Student: How does a helical minibinder grip a surface that mixes charged side chains, exposed backbone and small hydrophobic patches? That is the problem at this site on nicotinamidase from Desulfobulbales.

The target sequence is: MKRALILTDIQNDFLPGGALAVPEGDAILPFVVRLLRSGRSYDLLVVTQDWHPEGHGSFASSHEGAKPFQLGELGGNAQMLWPDHCIEGTDGARLAVEIEEVLAEQKAAGRPIHTVRKGQDSAVDSYSAFFDNARRHDTGLQAVLDKHDIEEVDVVGLALDYCVKYTALDAASLGFNTRVLLEGCRAVDPSSLELVLAEFADAGVAWIDGST

The starting binder, 93 residues long, is: SEAAERFQKAAERQIRKLFELAVEVVENGQDPDKLMKVALHMIEFMDLDQLERFARMFTEQLEENREDFNEESLELLLRVRDLIRKYAEAMSQ

Predicted complex (target, then binder):
Amino acid sequence: MKRALILTDIQNDFLPGGALAVPEGDAILPFVVRLLRSGRSYDLLVVTQDWHPEGHGSFASSHEGAKPFQLGELGGNAQMLWPDHCIEGTDGARLAVEIEEVLAEQKAAGRPIHTVRKGQDSAVDSYSAFFDNARRHDTGLQAVLDKHDIEEVDVVGLALDYCVKYTALDAASLGFNTRVLLEGCRAVDPSSLELVLAEFADAGVAWIDGST
Amino acid sequence: SEAAERFQKAAERQIRKLFELAVEVVENGQDPDKLMKVALHMIEFMDLDQLERFARMFTEQLEENREDFNEESLELLLRVRDLIRKYAEAMSQ
Repeated sequence: MKRALILTDIQNDFLPGGALAVPEGDAILPFVVRLLRSGRSYDLLVVTQDWHPEGHGSFASSHEGAKPFQLGELGGNAQMLWPDHCIEGTDGARLAVEIEEVLAEQKAAGRPIHTVRKGQDSAVDSYSAFFDNARRHDTGLQAVLDKHDIEEVDVVGLALDYCVKYTALDAASLGFNTRVLLEGCRAVDPSSLELVLAEFADAGVAWIDGST
Repeated sequence: SEAAERFQKAAERQIRKLFELAVEVVENGQDPDKLMKVALHMIEFMDLDQLERFARMFTEQLEENREDFNEESLELLLRVRDLIRKYAEAMSQ
């Protein structure tokens, strides 16, 4: 069976010091680097990035009087409003340097790597690596996975309760055998873990919780 | 078309996964609602044409592989079939 690893949004704005820092987000880096250097366990690496135009509709700054981390509206739907983050071309949207370095090693060794940039449409947010939040446009990731005969998908990255969760849920909904490697993930809200795992169970997403 | 091919490939994986999960649920004495929740998750965003096609594919593959399932697993899979058809009927209203 062929397996892909999805590295979800391991970008500077989601790390300590970034505009939307995930608590302990940098703690995933040693695990992800070790995983990538562990040999040939993956037939495809998928790297995702939030890649927003300036003034994106998910930013609180795009809504008069709104503050980050408040629930607002985008396109007639409920929308968590964020700090400005991962603005295209900025350092904040760049992958963590440790991840860039290990991916360069993997590419030089001949490992297939596919990049997904998401959140480019100002009118809709995009948590999943597969679809925008309104499900109007797919990213083409399913077609890439099918081209590589992928049946199994492992997911790591940031944040467990947003982009990782929705990516894993979509992979499972499409029939992939999906696992989330929890040691390689951190949540915006660490107290959400139990709820996230319940959603995974209901969708048929498995998880690995560290030591094994 | 490419969209139709993508749907076909996903549907084949989805049906195989549902068949495997039904056997797992029976063998491990798990709650049958686990299977129903996973099925609902898979069809949640299908439009009517997709859902009708998925229902036909599911039924055809179930009948082609009927002998692979014990009575309890088959009963669960027939409930999934009925769930899919009920969703398609509701959408056509």

Tutor: It has to replace the water around those polar groups with partners of its own. Every structure and binding effect we discuss comes from a prediction, with no laboratory measurement behind it.

Student: The start is our working design. Round one puts methionine in place of Lys17, alanine in place of Lys37 and valine in place of Phe45. On the target, these residues respectively hydrogen-bond to Asn177, form a salt bridge with Asp202 and rest against Arg135. Do the substitutions impair binding?

Tutor: Yes, predicted binding is severely impaired, and no reliable bound arrangement emerges. Lost polar contacts or the smaller loop side chain at 45 could be responsible. We keep the start.

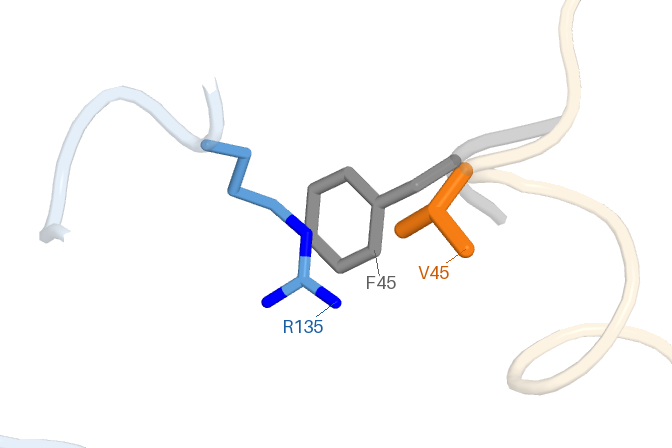
Valine (orange) in place of Phe45 (gray), overlaid on the earlier pose, with target Arg135 (blue). The close-ups each come from a single predicted structure, whose polar contacts are dashed; some don't hold up in repeat predictions, and the text doesn't count them.

Student: Round two puts asparagine in place of Gln14, which reaches from helix 1 to hydrogen-bond with the target's Ser173 backbone and touch Leu174. True or false: this strengthens binding.

Tutor: False; modelled binding gets far weaker, and the binder's placement becomes uncertain. Asparagine keeps the amide but is one methylene shorter, so reach probably matters.

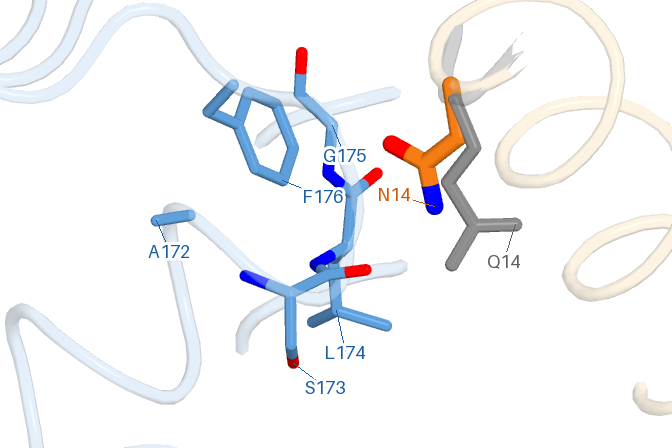
Asparagine in place of Gln14, overlaid on the earlier pose, with target Ser173 and Leu174.

Student: Round three has leucine in place of Lys9, arginine in place of Ala10 and methionine in place of Arg13. Lys9 leans on target Asp146, and Ala10 grazes target Gln142 and Leu174. Arg13 pairs with the target's Asp146, hydrogen-bonds to its Leu174 backbone and lies against its Gly175 and Phe176. Is binding tighter or looser?

Tutor: Much looser in the prediction, with no dependable contacts to read. Losing Arg13's network is a plausible cause, though a bulky arginine at 10 might also crowd the interface.

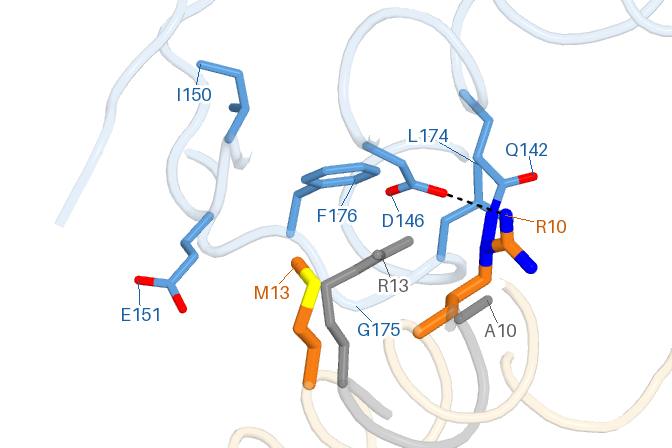
Methionine in place of Arg13 and arginine in place of Ala10, with target Gln142, Asp146 and Leu174.

Student: Round four puts only lysine in place of Arg13, in that same network. Does it impair binding?

Tutor: Yes, computed binding drops sharply, leaving no convincing complex. Positive charge alone appears insufficient: arginine's flat guanidinium can engage a carboxylate and a backbone oxygen together, which is harder for lysine.

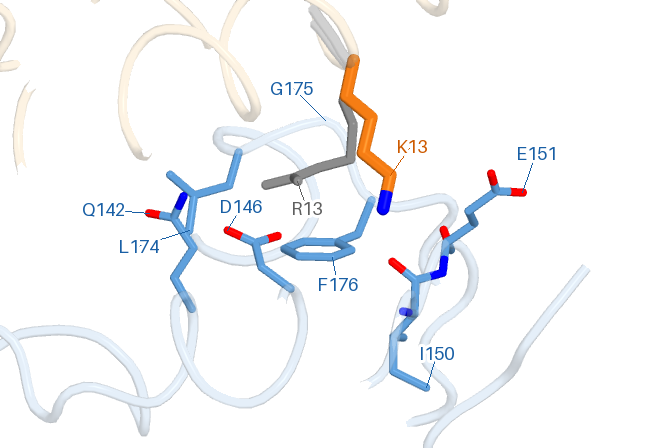
Lysine in place of Arg13, overlaid on the earlier pose, with target Asp146 and Leu174.

Student: Round five has phenylalanine in place of Arg6, aspartate in place of Gln14 and leucine in place of His41. Arg6 has a salt bridge to target Asp138 and a backbone hydrogen bond with target Gln142, while Gln14 holds target Ser173. His41, on helix 2, hydrogen-bonds to the target's Leu169 backbone and nestles against its Leu169, Ser173 and Ala203. True or false: binding strengthens.

Tutor: False; it is expected to be far weaker, and the geometry is unresolved. Neither aspartate nor leucine offers the original side chain's hydrogen-bond donor, a possible explanation, but no substitution is isolated.

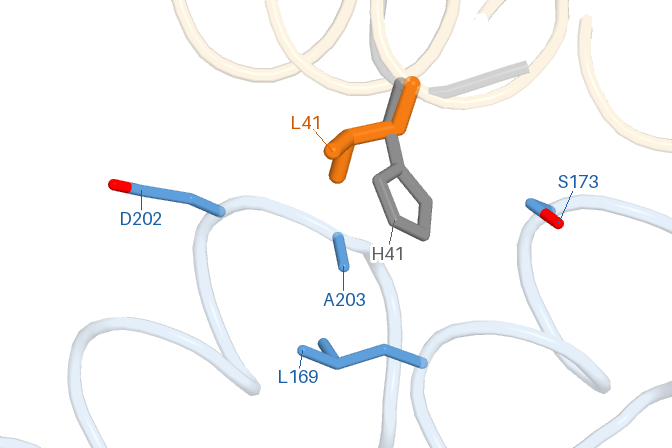
Leucine in place of His41, overlaid on the earlier pose, with target Leu169, Ser173 and Ala203.

Student: Round six puts glutamate in place of Arg16, which brushes target Glu151, and leucine in place of Lys17, the partner of target Asn177. Tighter or looser than the working design?

Tutor: Far looser, as modelled, with no trustworthy placement. Glutamate may repel Glu151, and leucine's side chain cannot hydrogen-bond; either could contribute.

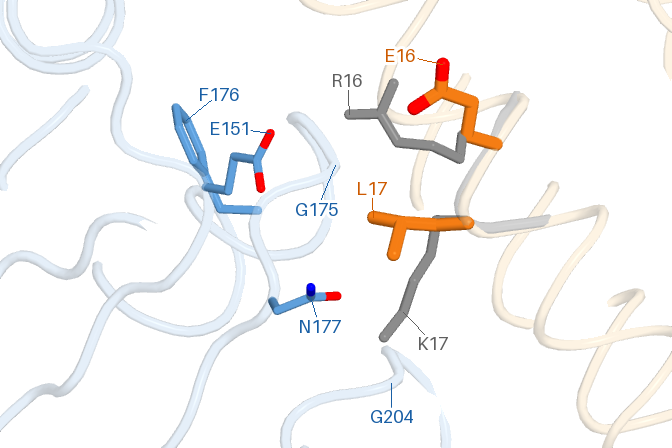
Leucine in place of Lys17 and glutamate in place of Arg16, overlaid on the earlier pose, with target Glu151 and Asn177.

Student: Round seven has lysine in place of Arg16, glutamate in place of Lys17 and isoleucine in place of Lys37, the residues facing target Glu151, Asn177 and Asp202. Is binding impaired?

Tutor: Yes, heavily, and the prediction settles on no clear complex. Removing positive charge and adding an acid probably suits these acidic surroundings poorly. The start remains our working design.

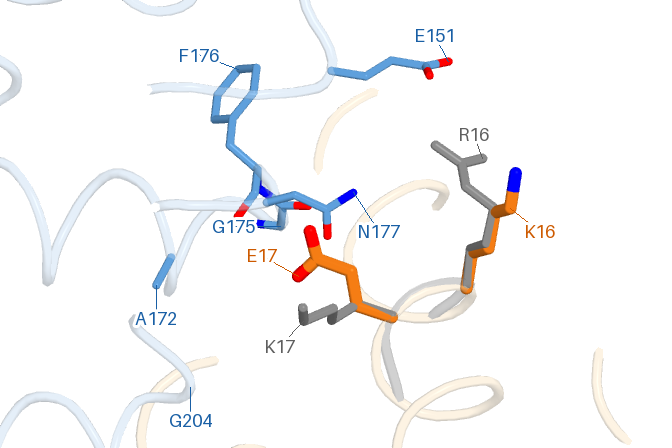
Glutamate in place of Lys17 and lysine in place of Arg16, overlaid on the earlier pose, with target Glu151 and Asn177.

Student: Round eight puts alanine in place of Arg6, which contacts target Asp138 and Gln142, and alanine in place of Ser92, on helix 4 without a lasting target contact. True or false: binding strengthens.

Tutor: True, predicted binding improves, and both substitutions enter the working design. Ala6 loses the salt bridge but keeps the backbone bond, while His41 gains a backbone hydrogen bond with target Ser173. The bridge seems dispensable, although neither alanine can be credited separately.

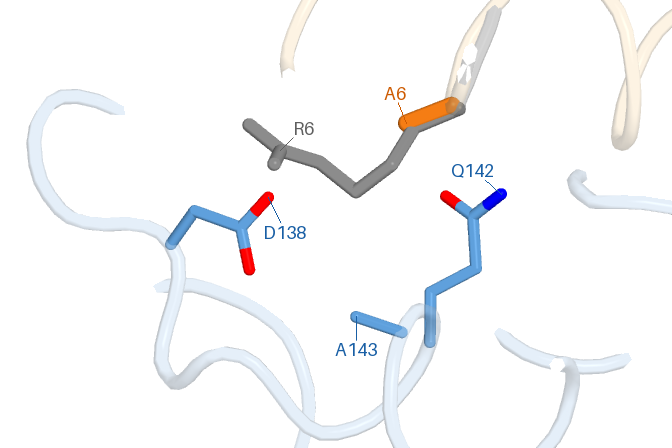
Alanine in place of Arg6, with target Asp138, Gln142 and Ala143.

Student: Round nine has valine in place of Arg13, tyrosine in place of Val38 and methionine in place of His41. Arg13 and His41 bond to the target's backbone at Leu174 and Leu169; Val38 skims its Asp202, Ala203 and Gly204. Tighter or looser?

Tutor: Much looser by prediction, with the interface left undefined. Valine and methionine cannot reproduce those side-chain hydrogen bonds, and tyrosine may be too large, but their shares are unknown.

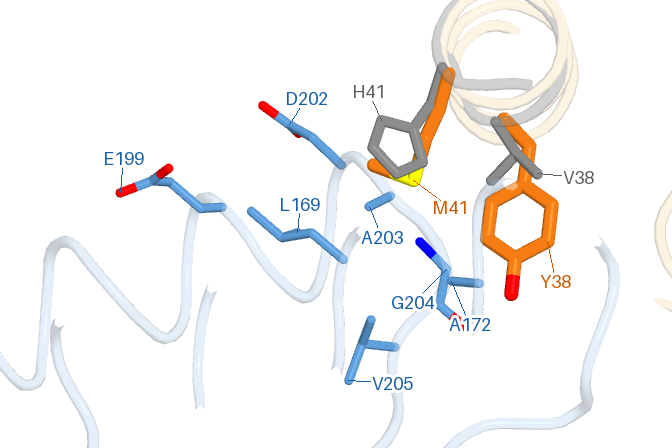
Methionine in place of His41 and tyrosine in place of Val38, overlaid on the earlier pose, with target Leu169, Asp202 and Ala203.

Student: Round ten puts histidine in place of Phe45, the loop residue resting on target Arg135. Does this impair binding?

Tutor: No, it improves modelled binding and is carried forward. His45 still lies against Arg135 and adds a hydrogen bond to it, although His41 loses its backbone bond with target Ser173. A flat ring with a nitrogen acceptor probably suits arginine better than a plain hydrocarbon ring.

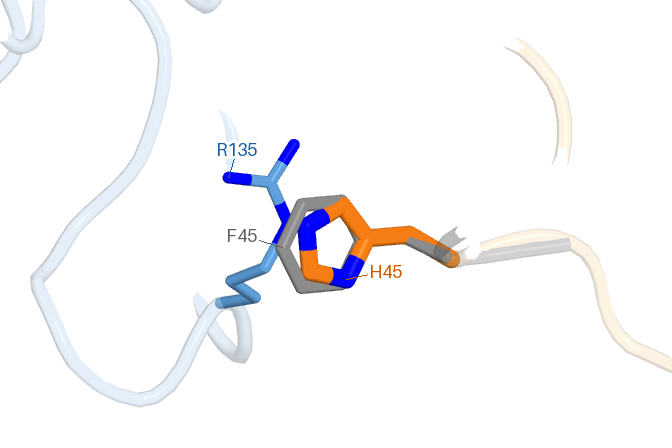
Histidine in place of Phe45, with target Arg135.

Student: Round eleven has lysine in place of Ala6, isoleucine in place of Leu21 and glutamate in place of Gln30. Only Ala6 has a consistent target contact, its backbone bond with Gln142. True or false: binding strengthens.

Tutor: False; computed binding is essentially unchanged, so the working design stays. Lys6 keeps that bond, touches Gln142 and restores the bridge to target Asp138. Again the bridge seems to offer little, perhaps because pairing those charges means stripping away water.

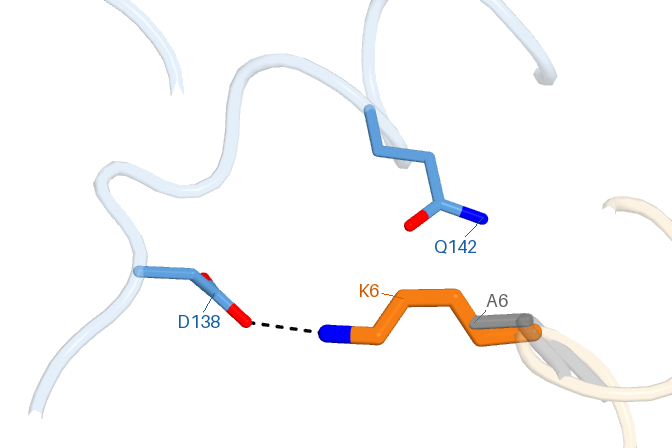
Lysine in place of Ala6, with target Asp138 and Gln142.

Student: Round twelve puts lysine in place of Arg16, which in the working design now forms a salt bridge with target Glu151. Tighter or looser?

Tutor: Neither; it is predicted to bind about as well, and Arg16 stays. Lysine makes the same bridge, suggesting that either positive side chain serves here.

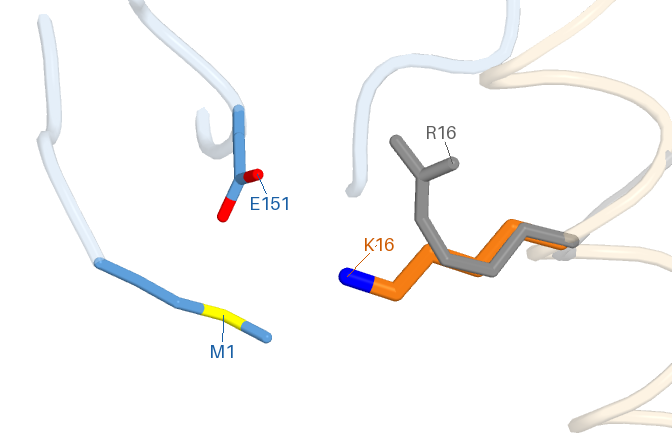
Lysine in place of Arg16, with target Met1 and Glu151.

Student: Round thirteen has glutamate in place of Arg13, arginine in place of Lys37 and isoleucine in place of Val38. Arg13 and Lys37 pair with target Asp146 and Asp202, and Val38 lightly meets the target around Ala203. Is binding impaired?

Tutor: Yes, the expected loss is large, and no credible complex remains. Placing an acid beside Asp146 is the likeliest cause, consistent with the other replacements of Arg13, though the milder substitutions cannot be cleared.

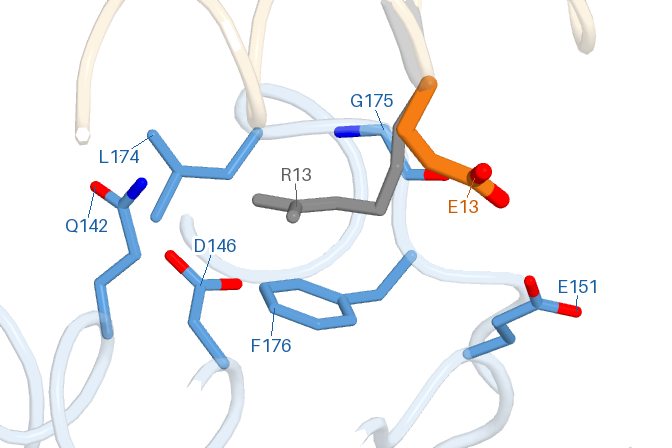
Glutamate in place of Arg13, overlaid on the earlier pose, with target Asp146 and Leu174.

Student: Round fourteen puts arginine in place of Gln14, which bonds to the target's Ser173 backbone and touches its Leu174. True or false: this strengthens binding.

Tutor: False; predicted binding gets weaker, so glutamine stays. Arginine retains those contacts, and His41 even regains its backbone bond with Ser173. The contacts don't explain the decline.

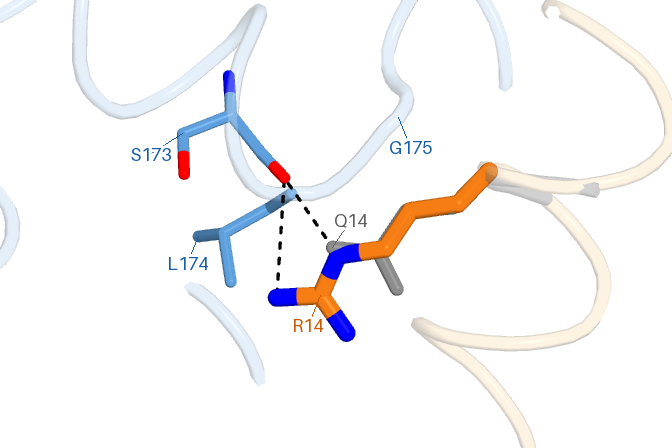
Arginine in place of Gln14, with target Ser173, Leu174 and Gly175.

Student: Round fifteen has leucine in place of Ala6, arginine in place of Lys17 and phenylalanine in place of Met46. Ala6 and Lys17 hydrogen-bond with target Gln142 and Asn177; Met46, in a loop, has no regular target partner. Tighter or looser?

Tutor: Tighter, as modelled, and all three are kept. Leu6 retains the backbone bond and settles against target Gln142 and Ala143. Arg17 rests on Asn177 without the hydrogen bond, Phe46 still lacks a steady partner, and Gln14 now also touches target Gly175. Added packing may explain the gain, but no substitution can claim it alone.

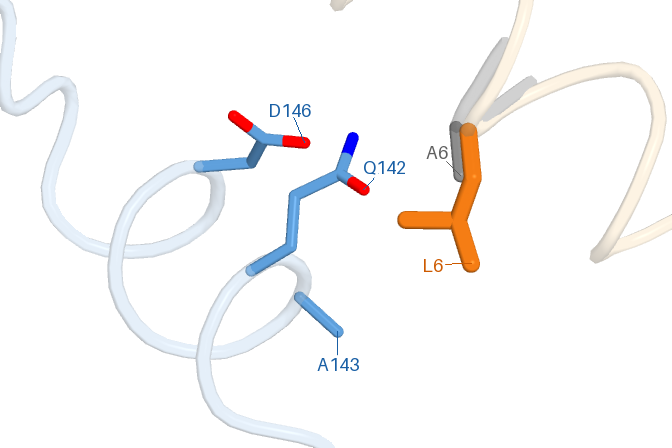
Leucine in place of Ala6, with target Gln142, Ala143 and Asp146.

Student: Which design is best overall?

Tutor: That one, carrying Leu6, Arg17, His45, Phe46 and Ala92. It is predicted to bind far better than the start, with a confidently modelled interface.

Its sequence is: SEAAELFQKAAERQIRRLFELAVEVVENGQDPDKLMKVALHMIEHFDLDQLERFARMFTEQLEENREDFNEESLELLLRVRDLIRKYAEAMAQ

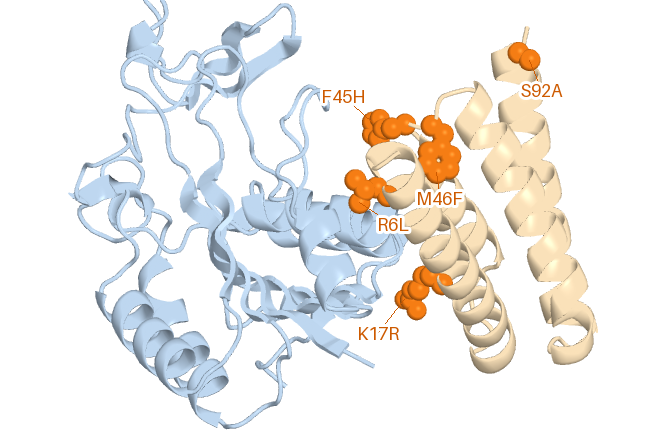
The whole final complex, with the target pale blue, the binder pale orange and side chains differing from the start as orange spheres.

Student: So what does this target want from a binder?

Tutor: The predictions favor accurately placed hydrogen-bond donors on helix 1: arginine at 13 for target Asp146 and the Leu174 backbone, and glutamine at 14 for the target's Ser173 backbone. They also favor histidine at 45 against target Arg135.

Binder His41 and Lys37 look worth keeping for target Leu169 and Asp202, with Val38 and Met42 packing nearby, though none is changed alone. Position 16 accepts lysine or arginine, and the better designs have one of those at 17. Position 6 needs no salt bridge and accommodates leucine.

Avoid lysine at 13 and asparagine or arginine at 14. On weaker evidence from combined substitutions, avoid acids at 13, 14, 16 and 17, and nonpolar side chains where the binder donates hydrogen bonds to the target's exposed backbone.